The starting design was an 89-residue minibinder that laid its second and third helices across the strands of its target, a lipocalin-like domain-containing protein. Every structure and every effect on binding described here was computed, not measured.

Target sequence: MKRLRYLIPVLLGVALTSSCLKGNDQPVTPNPEGAFSGEFRLISRKPGQTKIDTAKCNISLSLTQATASYSVGGDTSKIHAASKGLYGINGQGIGFADKSVPATLATTNAPIINGKAHLHGTYLFVYNGSVLQMKTIIGDSLAFEYDLKKIN

Starting sequence: SEKRRKARQAMRDFLNNAIREAKEAGKDFLAHRLESVLEDAENTFASVPEEDLADLFQFLHSLRLLKPHVSKENLDSFMAKVEAIEAMN

Predicted structure:
Amino acid sequence: MKRLRYLIPVLLGVALTSSCLKGNDQPVTPNPEGAFSGEFRLISRKPGQTKIDTAKCNISLSLTQATASYSVGGDTSKIHAASKGLYGINGQGIGFADKSVPATLATTNAPIINGKAHLHGTYLFVYNGSVLQMKTIIGDSLAFEYDLKKIN
Amino acid sequence: SEKRRKARQAMRDFLNNAIREAKEAGKDFLAHRLESVLEDAENTFASVPEEDLADLFQFLHSLRLLKPHVSKENLDSFMAKVEAIEAMN
């Protein structure tokens, strides 16, 4: 049995919206759960240039609410890593803790390691039960976008 | 509804201010990414029905994630408006 409880409080952080906090234990919206697939976009700009580069791949994302776990699959050979670990939702977004991200980068949002983006840190998200979109912006030069749909 | 209309306007003001601030700082990449966030926010308001209004407010609260990219004054003013509008009948 894995001891994962210490990561859940971190993902639920200062927002505490689902524990909610002021004793409100009914979910406001359903958490994303299940299998999703779609496009990951890595959007970047080189220093001193105005040209924006967009690299794309198709990935899958599995979210298991019972264990608060996630895994990224699909095309993980080029620009996106096979991230996996714990996820959670709070009033600041959807958060991911990728087990493969070293401790020195644990607080770095959306790190690129060995040329691959990692689903790690906290992302702005929209979820309507079938479409899951996630975004994060890093400084003035890098952005990650996930445009995913639930698989039947 | 009045609540939805005020929430949408607060969102528009916040993101337009953030875009303006990014442009004034010479951060054109950030400004373009924020324009994309505004487009998504508009689409969210267009697609979420009135009975799911709580989903709109959850989305608005998540815009705190833009804290590294916007002024403290702009973000604090926005969050105060969201809380006030959310509390309306």

On helix 2, binder F29 sat among target I43, S44, R45, I52 and D140 through A143, while binder R33 and D40 formed salt bridges with target E145 and K135, respectively. Helix 3 rested F59, L63 and L65 on the strand around target L124, and binder H69, in the following loop, met target I137. Each variant was built on the incumbent, the best design up to that point.

The G26A and F29Y variant, set against the starting design, was predicted to be a far weaker binder. Binder G26, in a loop, had only grazed target D140, whereas F29 had been closely surrounded. The variant could not be placed reliably, so its contacts were unknown. The site may have lacked room for a tyrosine hydroxyl, though losing the flexible glycine could also have mattered.

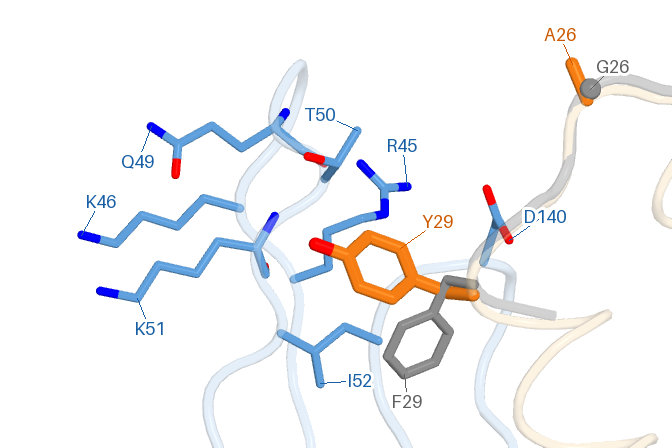
G26A and F29Y laid onto the earlier pose, with old side chains gray, new ones orange, and target residues including R45, I52 and D140 blue. These views use one predicted model apiece and draw its polar contacts as dashes; the text goes by what most predictions agree on, which may be fewer bonds.

Relative to the incumbent, S62R seemed to favor complex formation in the prediction. The short serine on helix 3 had scarcely reached target G91 through G93 and L124. Arginine lay against target Q92 and F125, and binder D55 picked up target V28. The longer side chain probably spanned a gap that serine had left open. S62R was carried forward.

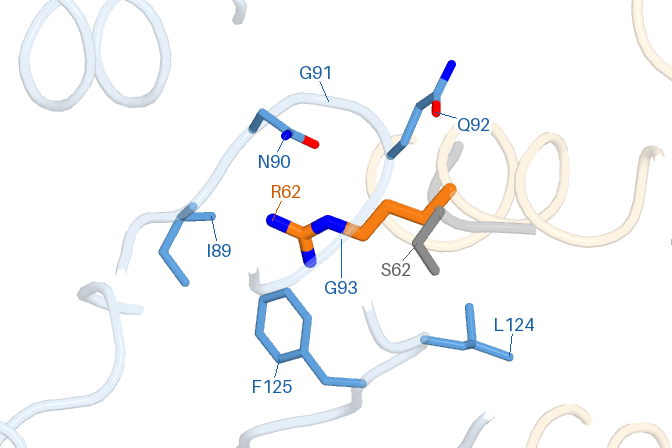
S62R beside target G91, Q92, G93, L124 and F125.

Adding D40Y to the binder was expected to make binding much weaker. This helix 2 position gave up its salt bridge to target K135; the tyrosine instead lay against target V126, Q133 and K135 and hydrogen-bonded to the backbone of the first two. The binder shifted, and its S36 and D55 lost hydrogen bonds to target K135 and T29. The rigid ring apparently made its contacts at the expense of the wider fit.

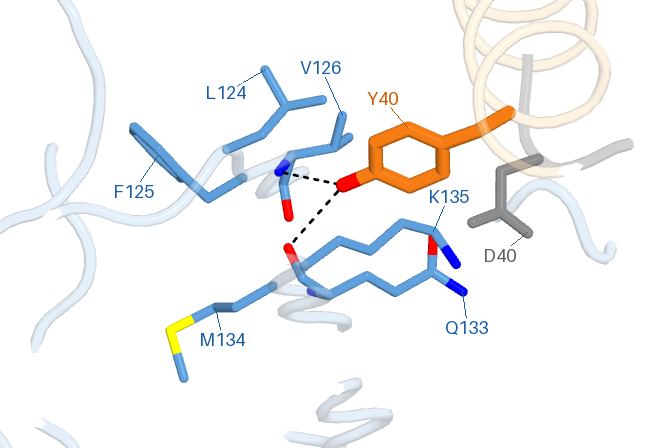
D40Y among target L124, V126, Q133 and K135.

F29W with R62S seemed to hurt predicted binding severely. No dependable placement emerged to compare with the old contacts. Returning binder position 62 to serine undid the earlier gain, and tryptophan may have been too large for the site between target I43 and L142, but the two effects were not separated.

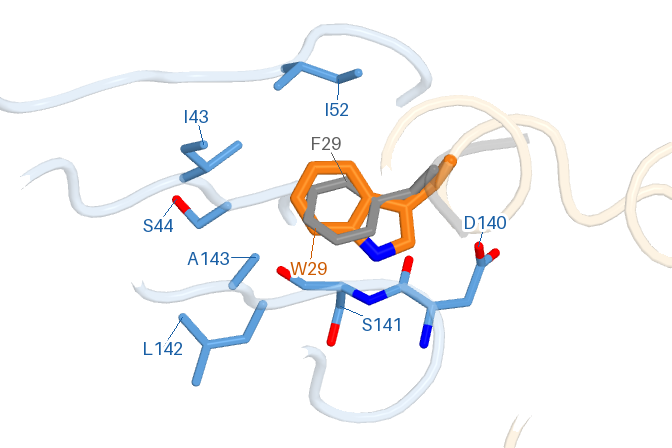
F29W laid onto the earlier pose, with target I43, I52 and D140 through A143.

In the F29R and L30N variant, the modelled bond with the target was far weaker than in the incumbent. Binder L30 had covered target I137, beside the patch occupied by F29. Again the complex had no trustworthy arrangement. Putting charged and polar groups in place of neighboring hydrophobic ones plausibly removed the nonpolar surface that seated this end of helix 2.

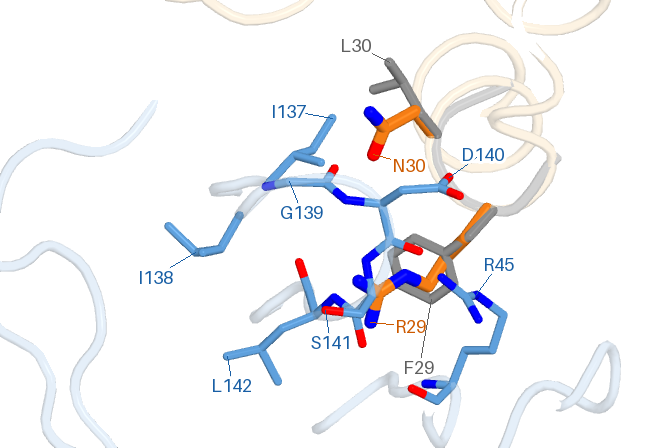
F29R and L30N laid onto the earlier pose, near target R45, I137 and D140.

The R62K variant, set against the incumbent, was a weaker binder by prediction. Lysine kept the positive charge and the contact with target F125 but lost target Q92. Charge alone therefore seemed insufficient, and the broad, flat guanidinium group of arginine may have been better shaped to meet both residues.

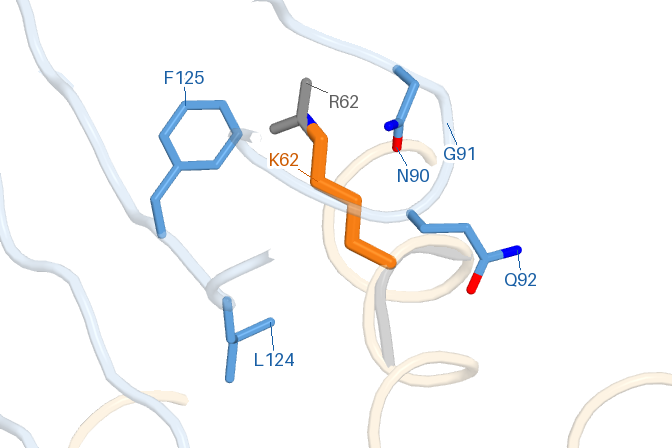
R62K near target Q92 and F125, with the old binder laid onto the new pose.

Relative to the incumbent, H32I with L65S was computed to disfavor complex formation strongly. Binder H32, on helix 2, had only brushed target I52, and isoleucine found no lasting partner. Binder L65 had covered target T122, Y123 and L124, whereas serine merely skimmed target Q92 and L124. The binder moved, losing contacts at its S36 and D55. Lost leucine packing looked the likelier cause, although it was not tested alone.

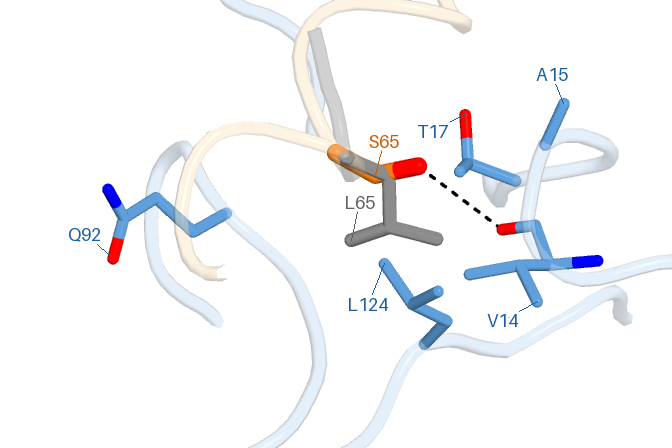
L65S near target Q92 and L124, with the old binder laid onto the new pose.

Adding D40M and D55S was predicted to make binding tighter. Methionine exchanged the salt bridge for packing against target L124, V126, Q133 and K135, while the serine on helix 3 let go of target V28 and T29. Binder S36 gained a hydrogen bond to target E145 and lost a backbone one to K135. A flexible, nonpolar chain probably suited this largely hydrophobic strand surface, though credit belonged to the pair. Both replacements were kept.

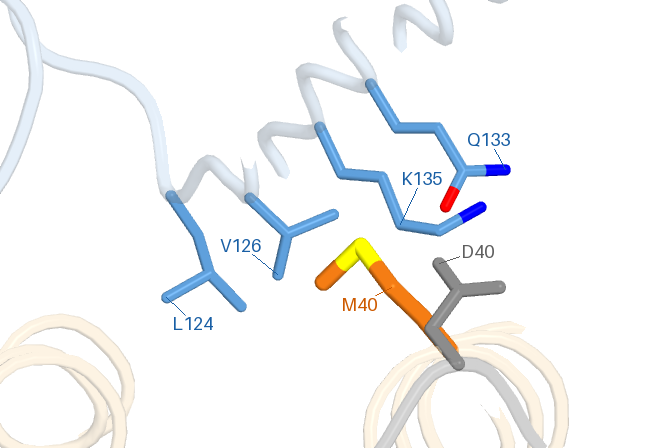
D40M with target L124, V126, Q133 and K135.

M40Y, on its own, appeared to do great harm to computed binding. Tyrosine still touched target V126, Q133 and K135 and added a hydrogen bond to the V126 backbone, but it lost L124. Having now fared badly against both aspartate and methionine, the stiff ring seemed a poor match here, whatever its hydroxyl offered.

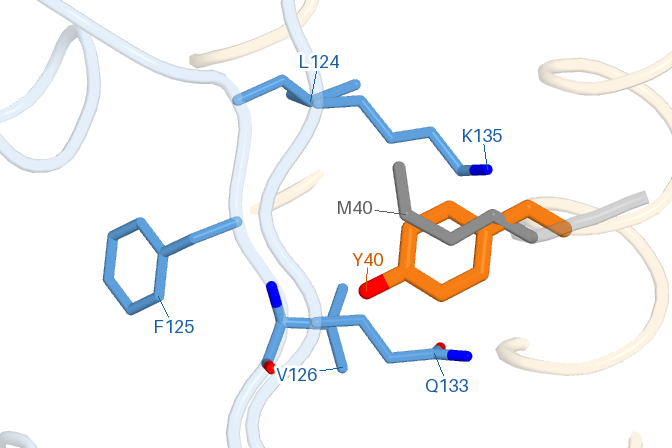
M40Y with target L124, F125, V126, Q133 and K135.

In the T44Y and D52N variant, the predicted bond with the target was stronger than in the incumbent. On helix 2, binder T44 had touched target V126, and tyrosine extended that contact to N128. In the binder's loop, position 52 traded packing against target V28 for a hydrogen bond to T29. Binder S47 and S55 also gained hydrogen bonds, to target N128 and the T29 backbone. Together the replacements seemed to seat this end of the interface more fully, and both entered the incumbent.

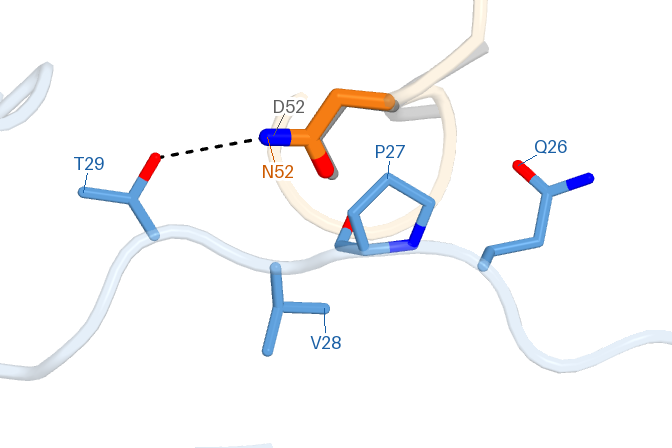
D52N beside target Q26, P27, V28 and T29.

The H32D and H61Q variant was modelled as a roughly equivalent binder to the incumbent. Aspartate leaned on target I52 as histidine had, and glutamine on helix 3 remained at the fringe of target G91. Both positions looked peripheral enough to tolerate different chemistry. Neither replacement was kept.

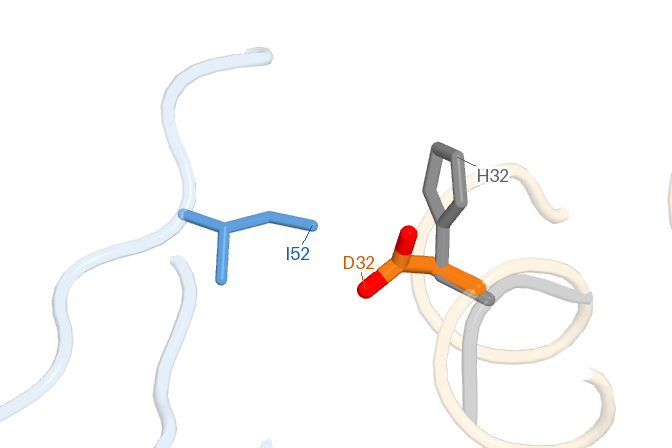
H32D next to target I52.

Relative to the incumbent, F29I with H69D seemed to disfavor the modelled complex. Isoleucine retained much of the phenylalanine site, including the backbone hydrogen bond to target D140, but no longer reached target I43 or A143. Aspartate lost the histidine's packing and hydrogen bond at target I137, and binder L30 also came away from that residue. An underfilled site, a loosened loop or both could have explained the decline.

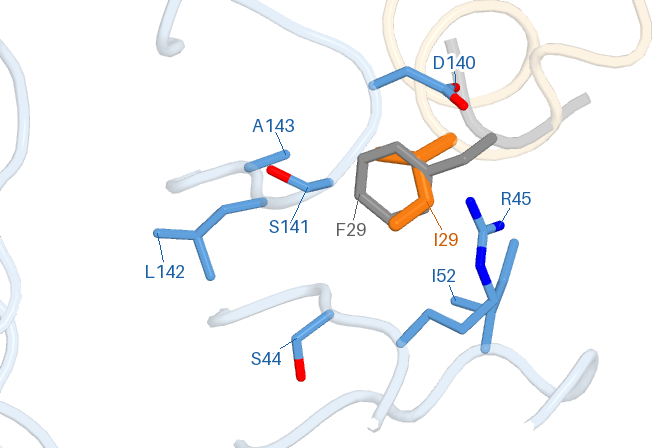
F29I among target S44, R45, I52 and D140 through A143.

Adding N52D and H69Y was expected to leave binding about the same. Binder position 52 went back from hydrogen bonding with target T29 to touching V28. Tyrosine preserved the histidine's interactions with target I137 and added similar ones with G139. Gains and losses may have cancelled, or both may have been minor. The incumbent stood.

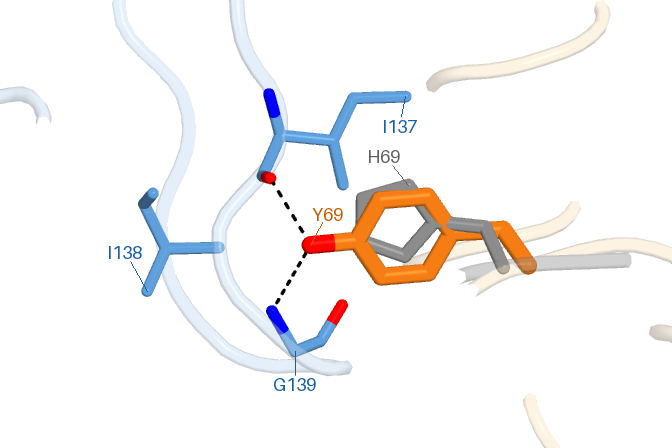
H69Y beside target I137, I138 and G139.

E51D with H69K seemed not to matter for predicted binding, and neither was adopted. The shorter aspartate in the binder's loop lost touch with target P27, suggesting that this contact contributed little. Lysine reproduced both the packing against target I137 and the hydrogen bond to its backbone, so a ring did not appear necessary there.

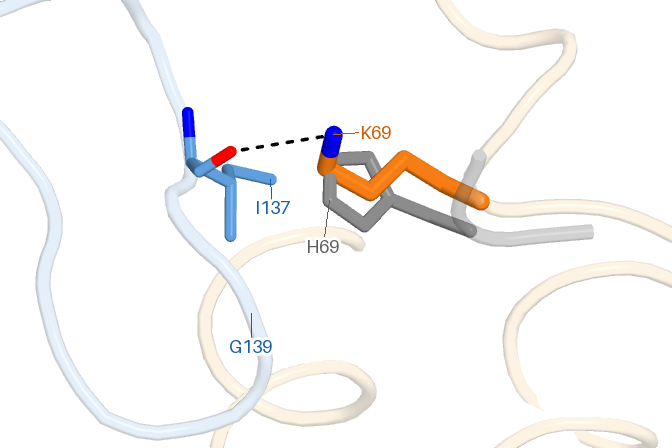
H69K beside target I137 and G139.

In the R33V and S55T variant, the computed bond with the target was about as strong as in the incumbent, which was retained. Valine still met target I137 and A143 but lost I43 and the salt bridge to E145. Threonine kept the serine's hydrogen bond to the target T29 backbone, and binder Y44 gained contact with target Y127. The salt bridge was perhaps dispensable, or its loss was offset.

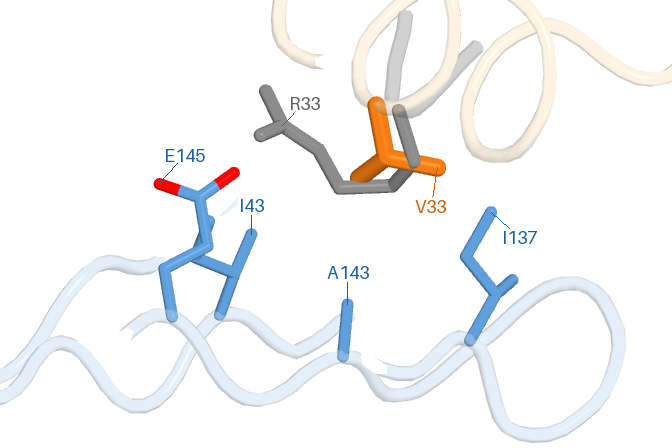
R33V with target I43, I137, A143 and E145.

The best design overall carried D40M, T44Y, D52N, D55S and S62R. It was predicted to bind far better than the start, and its interface was modelled with confidence.

Final sequence: SEKRRKARQAMRDFLNNAIREAKEAGKDFLAHRLESVLEMAENYFASVPEENLASLFQFLHRLRLLKPHVSKENLDSFMAKVEAIEAMN

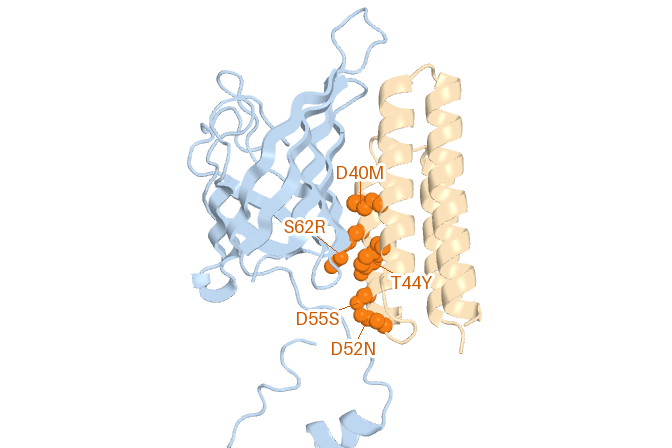
The whole final complex, with the target pale blue, the binder pale orange and the side chains that differ from the start as orange spheres.

Taken together, the predictions favored well-fitted hydrophobic side chains along the target's strands: phenylalanine at binder position 29 between target I43, I52 and L142, leucine at 30 against target I137, flexible methionine at 40 over target L124 and V126, and leucine at 65 along target T122 through L124. These preferences rested mostly on paired replacements. Single replacements supported arginine over serine or lysine at binder position 62, facing target Q92 and F125. Binder Y44 and N52 were favored as a pair, reaching target N128 and T29.

The predictions allowed some latitude at binder positions 32, 33, 51, 55 and 61, and accepted histidine, tyrosine or lysine at 69, each able to pack against target I137 and hydrogen-bond to its backbone. They argued most directly against tyrosine at binder position 40. They also disfavored the variants with a small polar residue at 30 or 65 or aspartate at 69, and every variant that gave up binder F29.